Researcher: The target is a spore coat protein from Eubacteriales, possibly one domain of it: MNEKDMVNDTLTQLKSSLTGYQNIINEACNQQFRQEIKTMRDNCEKFHYDLYSLAEQKGYYQPAGPANQSEVQRIKNSFTS

The starting antibody Fv is: VH: QVQLQESGPGLVAPSQSLSITCTVSGFSLTSAFVNWVRQPPGKGLEWLGMISFLGNLYYNSALKSRLSISKDNSKSQVFLKMNSLHTDDTARYYCARMDFLLIDYWGQGTTLTVSS VL: DIVLTQSPASLSASVGETVTITCRASGNIGKLLAWYQQKQGKSPQLLVYSASNLADGVPSRFSGSGSGTQYSLKINSLQPEDFGSYYCQHSYNMPFTFGGGTKLEIK

The predicted pose of the binder on its target:
């Protein structure tokens, strides 16, 4: 596995973990347990952003390109309308 | 040539605080993570925490209340502080560079003895 | 926290033998596992990353394998310089953790 593929696989795994944590949080009834999962999610999101930022700085990351920009604009438009 | 070098007090009394400095060369603290790892005599490696190139902090869960990591990018230095020392904090303390997820360069370590 | 359990804790072997060290994770770590070698009196050195990729300068007699929760480091045809301690470490989530280590001794 080359370094670029390792970077993209890692970022994908972290994004999947974030989705999983959020699903658990949405279903959790116990407040102490819920808070523990929120802490794990927040650390995971922080680490994902660190790794994403480093990968971008080093040129390892292949962004989704124009689709990401279009999706951002689409989301922004939904808030203003 | 990537190098990391730890420097610390050597001997500290219980209940006092530890302060260790990691001085790096051959890379910028704005392009890599720095990890702290310790090894008690005759025992295994224990991850203590790390600081990202953006300044974000990550700590060992069991030690988080006693640990503080910081850095000075312009001086190429990373700092580890640990409060309320116990004799079982006696160990060799390493700093190590992490490039993405690879901890690829380690310092030689500095020995801390916690004893009265 | 993910716990990494290495086995064996110590191992005696002769030069020329083949040995395998295992690392079991308490949860799936997605192949985000590294192996380090630590020779007596020295700092750890990276051997393997992402479960199976050799770090630069590591001899081809070393190999890593595994997925999910089960990982192995294999050393073919042991050389005198291979004796020392070996540690696995995961980078799947925070906090990172190390395995307890395997001491490889000359018989």
């Amino acid at each position: 596995m080359n370094e670029k593929d390792m970077v993209n696989d890692t970022l994908t795994q972290l994004k999947s973990s974030l989705t999983g944590y959020q699903n658990i949080i949405n279903e959790a009834c116990n407040q102490q347990f819920r808070q523990e999962i929120k802490t794990m999610r927040d650390n995971c999101e922080k680490f994902h952003y660190d790794l994403y930022s480093l990968a971008e700085q080093k040129g390892y990351y292949q962004p989704a390109g124009p689709a990401n920009q279009s999706e951002v604009q689409r989301i922004k438009n939904s808030f203003t309308s | 040539q990537v190098q990391l070098q730890e420097s610390g007090p050597g001997l500290v009394a219980p209940s006092q605080s530890l302060s260790i400095t990691c001085t790096v060369s051959g890379f910028s603290l704005t392009s890599a993570f720095v990890n702290w790892v310790r090894q008690p005599p005759g025992k295994g490696l224990e991850w203590l925490g790390m600081i990202s190139f953006l300044g974000n902090l990550y700590y060992n869960s069991a030690l988080k209340s006693r640990l503080s990591i910081s850095k000075d990018n312009s001086k190429s230095q990373v700092f580890l502080k640990m409060n309320s020392l116990h004799t079982d904090d006696t160990a060799r303390y390493y700093c190590a560079r992490m490039d993405f997820l690879l901890i690829d360069y380690w310092g030689q370590g500095t020995t801390l003895t916690v004893s009265s | 926290d993910i716990v990494l359990t290495q086995s064996p804790a110590s191992l005696s072997a002769s030069v020329g033998e083949t040995v395998t060290i295992t690392c079991r994770a308490s949860g799936n770590i997605g192949k985000l596992l590294a192996w380090y070698q630590q020779k007596q009196g020295k700092s750890p050195q990276l051997l393997v990353y992402s479960a199976s990729n050799l770090a630069d300068g590591v001899p081809s007699r070393f190999s890593g394998s595994g997925s999910g929760t089960q990982y192995s480091l294999k050393i073919n045809s042991l050389q005198p310089e291979d004796f020392g301690s070996y540690y696995c470490q995961h980078s799947y989530n925070m906090p990172f953790t190390f395995g307890g280590g395997t001491k490889l001794e000359i018989k």

Numbering is sequential along each chain. H: and L: mark the antibody's heavy and light chains, and unprefixed residues are the target's. How does the design sit?

Modeller: All structures and outcomes here are model predictions, untested by experiment. The antibody lies against a helical face. In CDR-H2, H:S52, H:N56 and H:Y58 hydrogen-bond to D50. CDR-H3 covers M6, V7, T10, L51 and L54, while both chains pack around F47.

Researcher: The first step is H:M50→Q + H:L57→I + H:F100→R. In CDR-H2, H:M50 touches F47 and H:L57's backbone bonds to K46. In CDR-H3, H:F100 covers V7, L51 and L54. Does this hurt binding?

Modeller: Yes, predicted binding suffers badly, and no reliable pose emerges. Putting polar and charged groups against hydrophobic surfaces is a plausible cause.

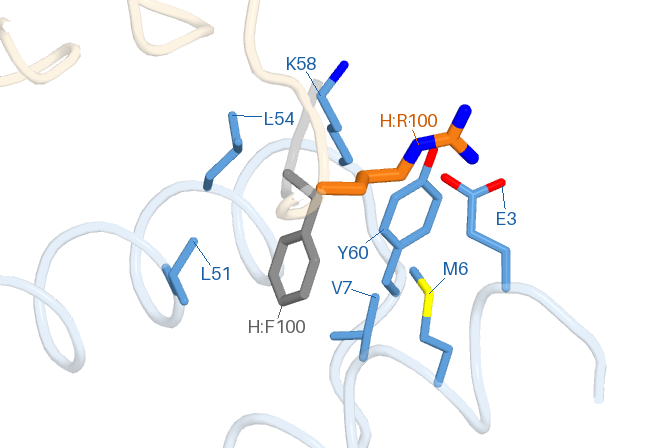
H:F100→R overlaid on the earlier pose near V7, L51 and L54, with the old side chain gray, the new orange and target residues blue. These views use one predicted model apiece and draw its polar contacts as dashes; the discussion ignores those that don't recur across predictions.

Researcher: Next is H:S31→D + H:Y58→F + L:G30→R. H:S31 in CDR-H1 grazes L54, Q57 and K58, H:Y58 bonds to D50 and the K46 and F47 backbone, and L:G30 in CDR-L1 has no steady contact. Does binding go down?

Modeller: Yes, sharply in the prediction, with no dependable pose. Phenylalanine lacks tyrosine's hydrogen-bonding hydroxyl, though the two new charges could also matter.

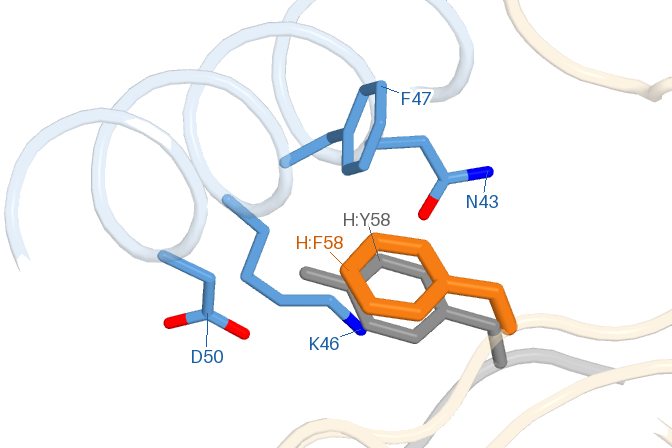
H:Y58→F with N43, K46, F47 and D50.

Researcher: Take H:L57→I + H:L101→I + L:L32→R. H:L57 has its backbone bond, H:L101 in CDR-H3 touches T10, F47 and L51, and L:L32 in CDR-L1 brushes T10. Should I worry?

Modeller: No, binding is predicted to improve, and this becomes the running best. Both isoleucines keep the old contacts. L:R32 reaches D9, bonding to its backbone and to T10, which may explain the gain.

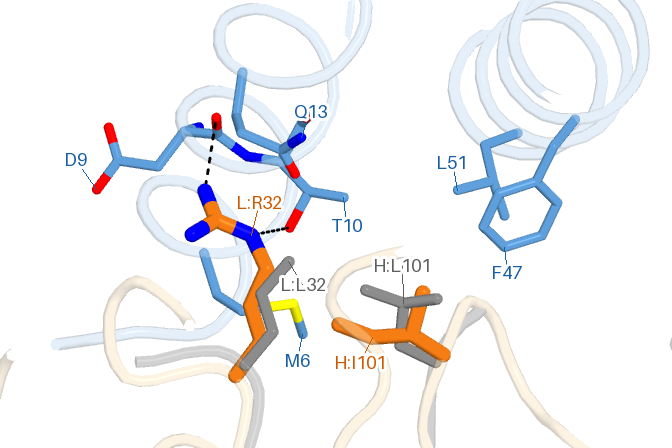
H:L101→I and L:L32→R with D9, T10, F47 and L51.

Researcher: H:I101→P + L:R32→L + L:N93→D replaces two of those residues and a CDR-L3 asparagine grazing Y21. Is it a downgrade from the running best?

Modeller: Yes, a predicted downgrade. H:P101 and L:L32 both settle on M6, giving up their predecessors' contacts, and L:D93 finds no steady partner. Proline may also constrain CDR-H3 awkwardly.

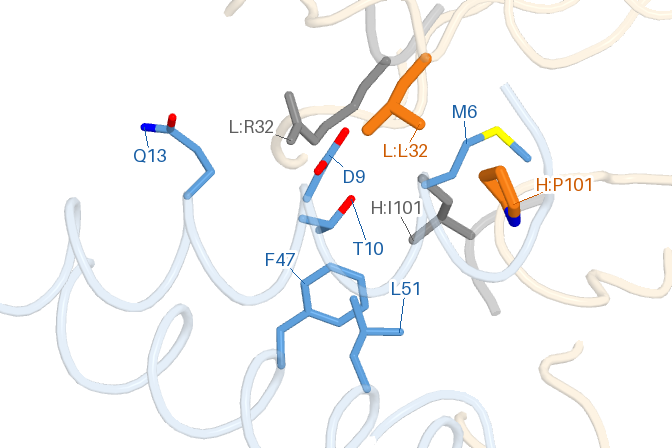
L:R32→L and H:I101→P with M6, D9, T10 and F47.

Researcher: In H:S31→T + H:F33→L + H:F53→Y, H:S31 is peripheral, H:F33 in CDR-H1 covers F47, D50, L51 and L54, and H:F53 in CDR-H2 lies on D50, S53 and L54. Does that hurt?

Modeller: Yes, modelled binding weakens. H:Y53 adds bonds to the D50 and L54 backbone, but H:T31 and H:L33 make only glancing contact, and L:R32 loses its hydrogen bonds. Those losses may outweigh the additions.

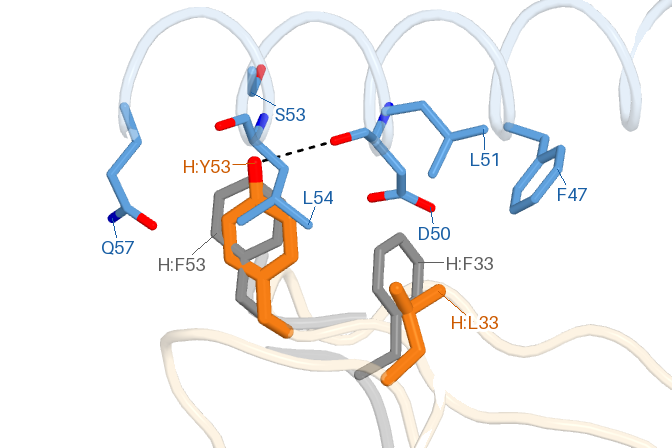
H:F53→Y and H:F33→L with F47, D50, S53 and L54.

Researcher: Now L:S50→Y + L:S91→M + L:Y92→H. L:S50 in CDR-L2 brushes M6. In CDR-L3, L:S91 has no steady contact and L:Y92 rests on Q13. Does binding fall?

Modeller: No, it is predicted to rise, giving a new running best. L:Y50 spreads over M1, M6 and D9 and bonds to D9, while L:R32 trades its hydrogen bonds for a D9 salt bridge. L:H92 stays on Q13 and L:M91 gains no partner, so the tyrosine's reach is the likeliest contributor.

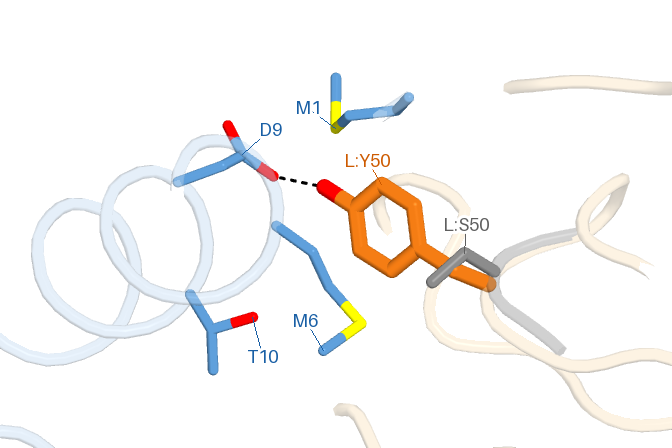
L:S50→Y with M1, M6, D9 and T10.

Researcher: H:F33→L + H:F53→Y + H:L102→Y alters those two rings beside D50 again, plus a CDR-H3 leucine on M6. Could it wreck binding?

Modeller: Binding is predicted to worsen. H:Y53 makes its backbone bonds and H:Y102 keeps M6, but H:L33 hardly reaches the target and H:I57 loses its bond to K46. Extra hydrogen bonds at one position evidently need not improve the whole design.

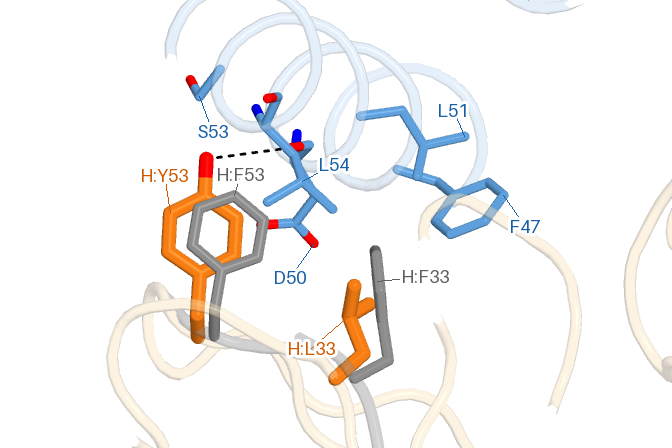
H:F53→Y and H:F33→L with F47, D50, S53 and L54.

Researcher: Consider H:S52→Q + H:I101→L + L:Y50→S. H:S52 bonds to D50, H:I101 now touches L51, and L:Y50 covers M1, M6 and D9. Is this a downgrade?

Modeller: Yes, a large predicted one, without a trustworthy pose. Glutamine may be too long for the serine's place against D50, and the light chain gives up its new ring.

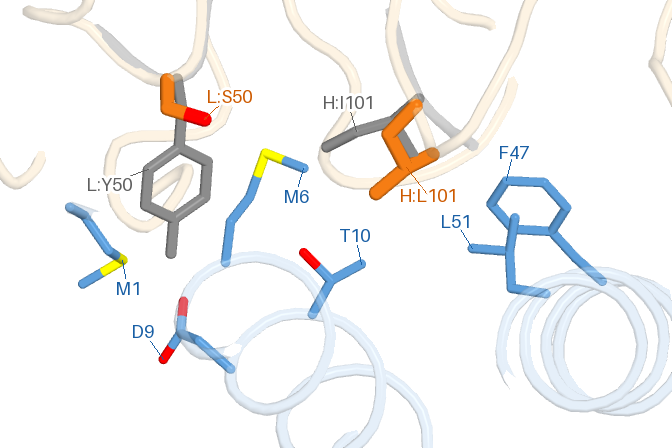
L:Y50→S and H:I101→L overlaid on the earlier pose near M1, M6, D9 and L51.

Researcher: What about H:L54→F + H:N56→Y + L:Y50→F? In CDR-H2, H:L54 touches Y49, and H:N56 lies against K46 and bonds to D50. L:Y50 bonds to D9. Does binding suffer?

Modeller: Yes, according to the model. Packing persists, and H:F54 even adds S53, but H:Y56 and L:F50 no longer bond to the aspartates. Both acidic sites appear to want a well-placed hydrogen-bond donor.

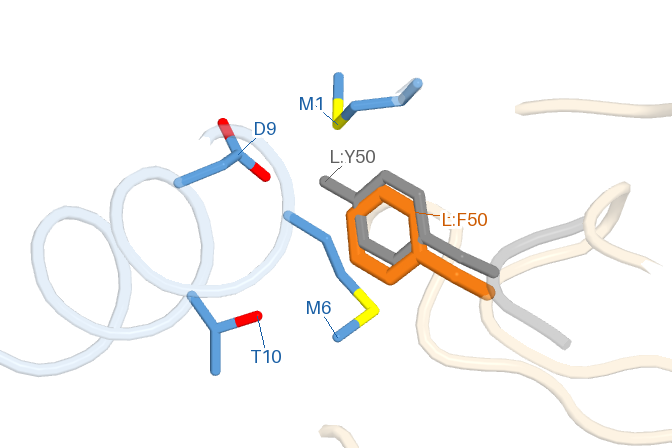
L:Y50→F with M1, M6, D9 and T10.

Researcher: Then H:F33→N + H:Y58→W + L:R32→T. H:F33 covers the F47 patch, H:Y58 bonds to D50, and L:R32 pairs with D9 while touching T10 and Q13. Does binding drop?

Modeller: Yes, a drop is predicted. H:N33 only skims D50, and L:T32 loses steady contact. H:W58 packs broadly and bonds to the N43 backbone, but lacks the tyrosine's bonds, so bulk seems a poor substitute.

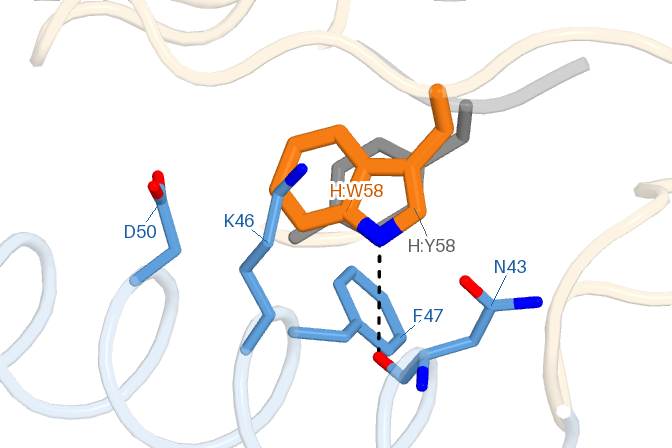
H:Y58→W with N43, K46, F47 and D50.

Researcher: H:L54→I + H:N56→Q + L:Y50→R changes the residues meeting Y49, D50 and D9, respectively. Should I be concerned?

Modeller: Yes, predicted binding is far worse, and no pose is convincing. Arginine could in principle pair with D9, but may not replace a ring against methionines. Glutamine may also overshoot the asparagine's bond to D50.

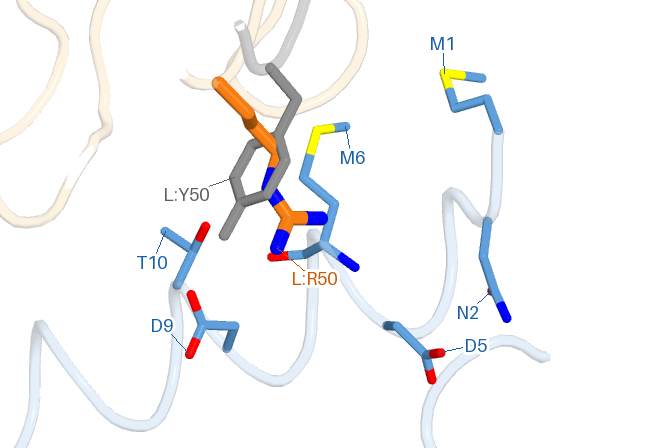
L:Y50→R with M1, D5, M6 and D9.

Researcher: In H:S52→T + H:F53→Y + H:N56→I, all three original residues touch D50, with the serine and asparagine bonding to it. Would that count as a downgrade?

Modeller: Yes, a severe one in the prediction, with the pose left uncertain. Isoleucine's side chain cannot hydrogen-bond, and threonine's extra methyl may crowd the site.

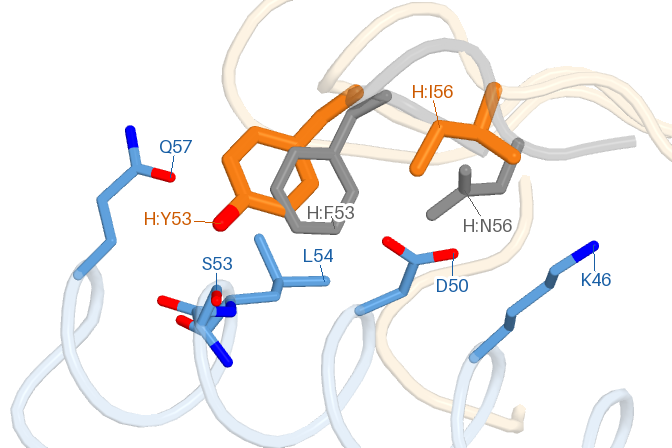
H:F53→Y and H:N56→I with K46, D50, S53 and L54.

Researcher: Next, H:F33→L + L:R32→L + L:N93→M. H:F33 covers F47, D50, L51 and L54, L:R32 holds its D9 salt bridge, and L:N93 has no steady partner. Does this hurt?

Modeller: No, the model says it helps, and it becomes the running best. L:L32 packs on T10 and Q13 without the salt bridge, H:L33 makes only faint contact, and L:M93 grazes Y21 and M40. Elsewhere, H:Y58 gains N43, H:F100 gains L11, and H:I101 moves from L51 to M6. That repacking may help, but the contacts don't clearly explain the gain. Both leucines also appear in earlier, weaker variants, so context seems to matter.

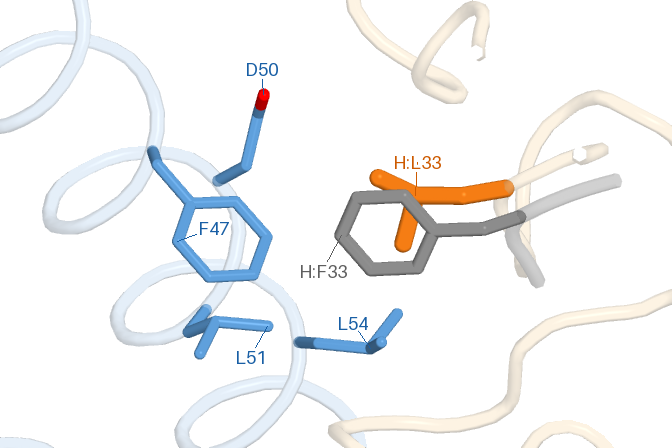
H:F33→L with F47, D50, L51 and L54.

Researcher: H:F53→L + H:I101→F + L:Y50→S replaces the ring on D50, S53 and L54, the isoleucine on M6, and the tyrosine on M1, M6 and D9. Does binding go down?

Modeller: Yes, steeply in the model. H:L53 loses S53, and L:S50 merely brushes M6. H:F101 takes M6, V7 and T10, while H:F100 leaves M6, T10 and L11 for L54 and A55. The new ring may be displacing its neighbour.

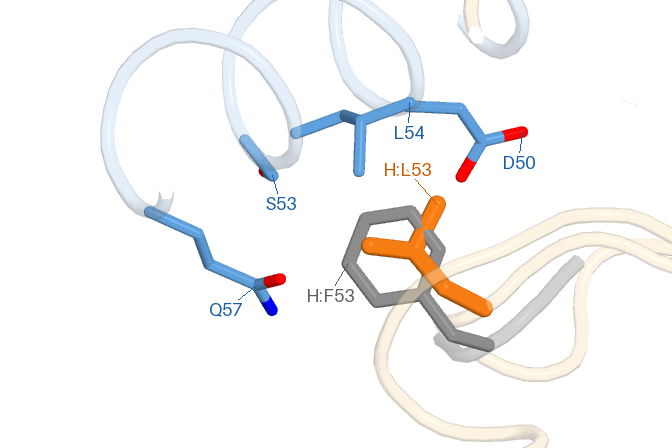
H:F53→L with D50, S53, L54 and Q57.

Researcher: Take H:L54→F + H:Y58→R + L:I29→V. H:L54 touches Y49, H:Y58 covers N43, K46 and F47 and bonds to D50, and L:I29 in CDR-L1 grazes Q13. Any cause for worry?

Modeller: Yes, binding is expected to worsen greatly. H:F54 adds S53 and L:V29 changes little. H:R58 forms a salt bridge with D50 but abandons N43 and F47, while H:S52 and H:F53 lose D50. Charge pairing apparently cannot replace that fitted network.

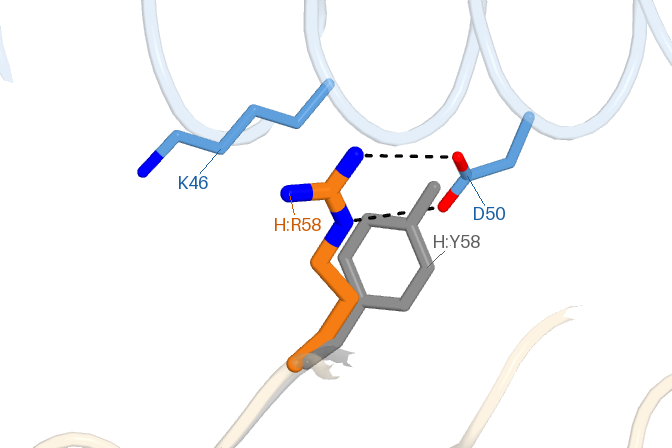
H:Y58→R with K46 and D50, the old binder overlaid on the new pose.

Researcher: Now H:L102→A + L:G30→L + L:Y50→F. H:L102 currently lacks steady contact, L:G30's backbone bonds to Q13, and L:Y50 bonds to D9. Is it a downgrade?

Modeller: Yes, a large predicted downgrade. L:L30 packs on Q13 without the bond, and L:F50 loses D9. H:A102 has no partner, but H:F100 slips off M6 and T10, and H:D99 approaches the like-charged E3. Lost hydrogen bonds and a shifted CDR-H3 could both contribute.

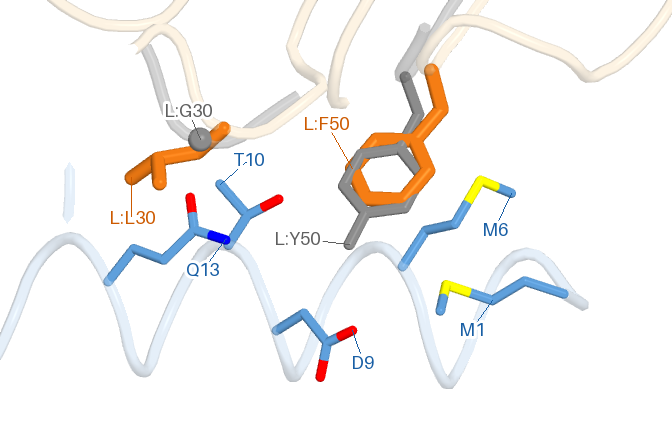
L:Y50→F and L:G30→L with M1, M6, D9 and Q13.

Researcher: In H:F53→L + H:N56→R + L:N53→D, H:F53 covers D50, S53 and L54, H:N56 bonds to D50, and L:N53 in CDR-L2 bonds to M1's backbone. Does that hurt binding?

Modeller: Yes, predicted binding weakens. H:L53 loses S53, and H:R56 touches K46 without pairing with D50. L:D53 touches M1 without bonding, and framework residue L:Y49 loses its bond to E3. Each new charge seems to cost a neutral hydrogen bond.

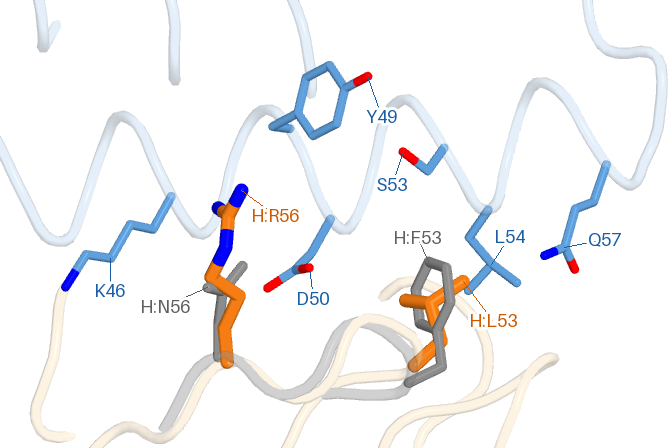
H:F53→L and H:N56→R with K46, D50, S53 and L54.

Researcher: H:F53→V + H:N56→R + L:L32→D changes the same two residues at D50, plus the leucine on T10 and Q13. Does binding decline?

Modeller: Yes, the predicted decline is large, and the pose shifts. H:V53 and L:D32 scarcely reach the target, H:R56 again misses D50, and H:Y58 leaves N43 and F47. Valine is probably too small, and aspartate may be unwelcome near D9.

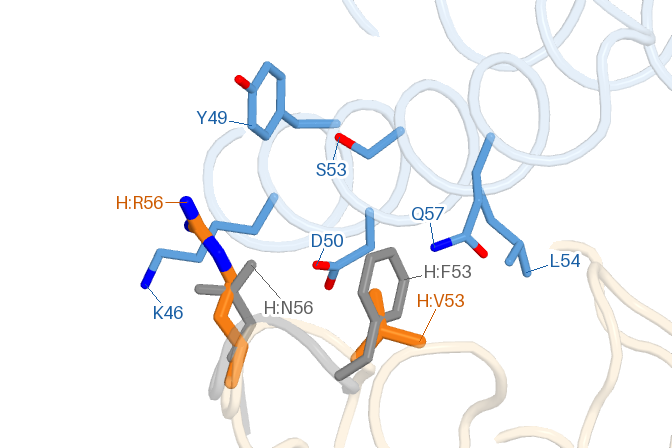
H:N56→R and H:F53→V with K46, D50, S53 and L54.

Researcher: Which design is best overall, and what does this target want?

Modeller: The one from the H:F33→L + L:R32→L + L:N93→M step: VH: QVQLQESGPGLVAPSQSLSITCTVSGFSLTSALVNWVRQPPGKGLEWLGMISFLGNIYYNSALKSRLSISKDNSKSQVFLKMNSLHTDDTARYYCARMDFILIDYWGQGTTLTVSS VL: DIVLTQSPASLSASVGETVTITCRASGNIGKLLAWYQQKQGKSPQLLVYYASNLADGVPSRFSGSGSGTQYSLKINSLQPEDFGSYYCQHMHMMPFTFGGGTKLEIK

It carries H:F33→L + H:L57→I + H:L101→I + L:S50→Y + L:S91→M + L:Y92→H + L:N93→M, with L:L32 restored. Its modelled interface is confident, and its predicted binding is far better than the start's.

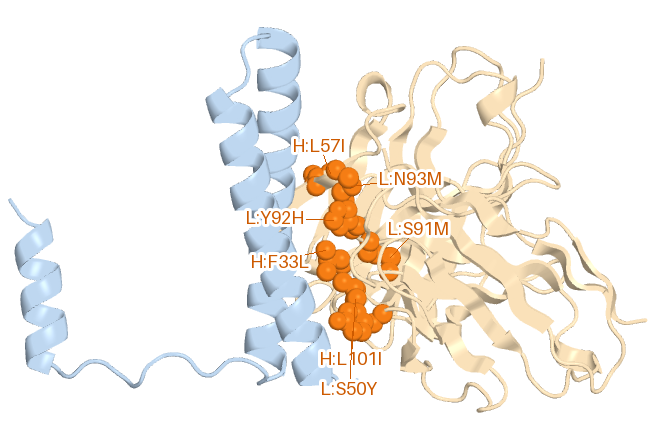
The whole final complex, target pale blue and binder pale orange, with side chains that differ from the start as orange spheres.

Modeller: Mutations come in groups, so individual roles are inferred. Around D50, the predictions favor neutral donors of the right reach, H:S52, H:N56 and H:Y58, with the H:F53 ring alongside. They favor hydrophobic cover for F47, from H:M50, H:M98, L:M94 and L:F96, and the H:F100 ring across M6, V7, T10, L11 and L51. At M1, M6 and D9 they favor L:Y50, which both packs and hydrogen-bonds. L:G30, L:Y49 and L:N53 add bonds nearby, H:D99 pairs with K58, and L:L32 covers T10 and Q13, where arginine also fits.

The predictions disfavor reshaping the D50 donors, stripping either tyrosine of its hydroxyl at H:Y58 or L:Y50, shrinking H:F53, and putting charge on the hydrophobic patch. Although D9 and D50 are acidic, arginine appears to be no replacement for the neutral residues already bonded to them.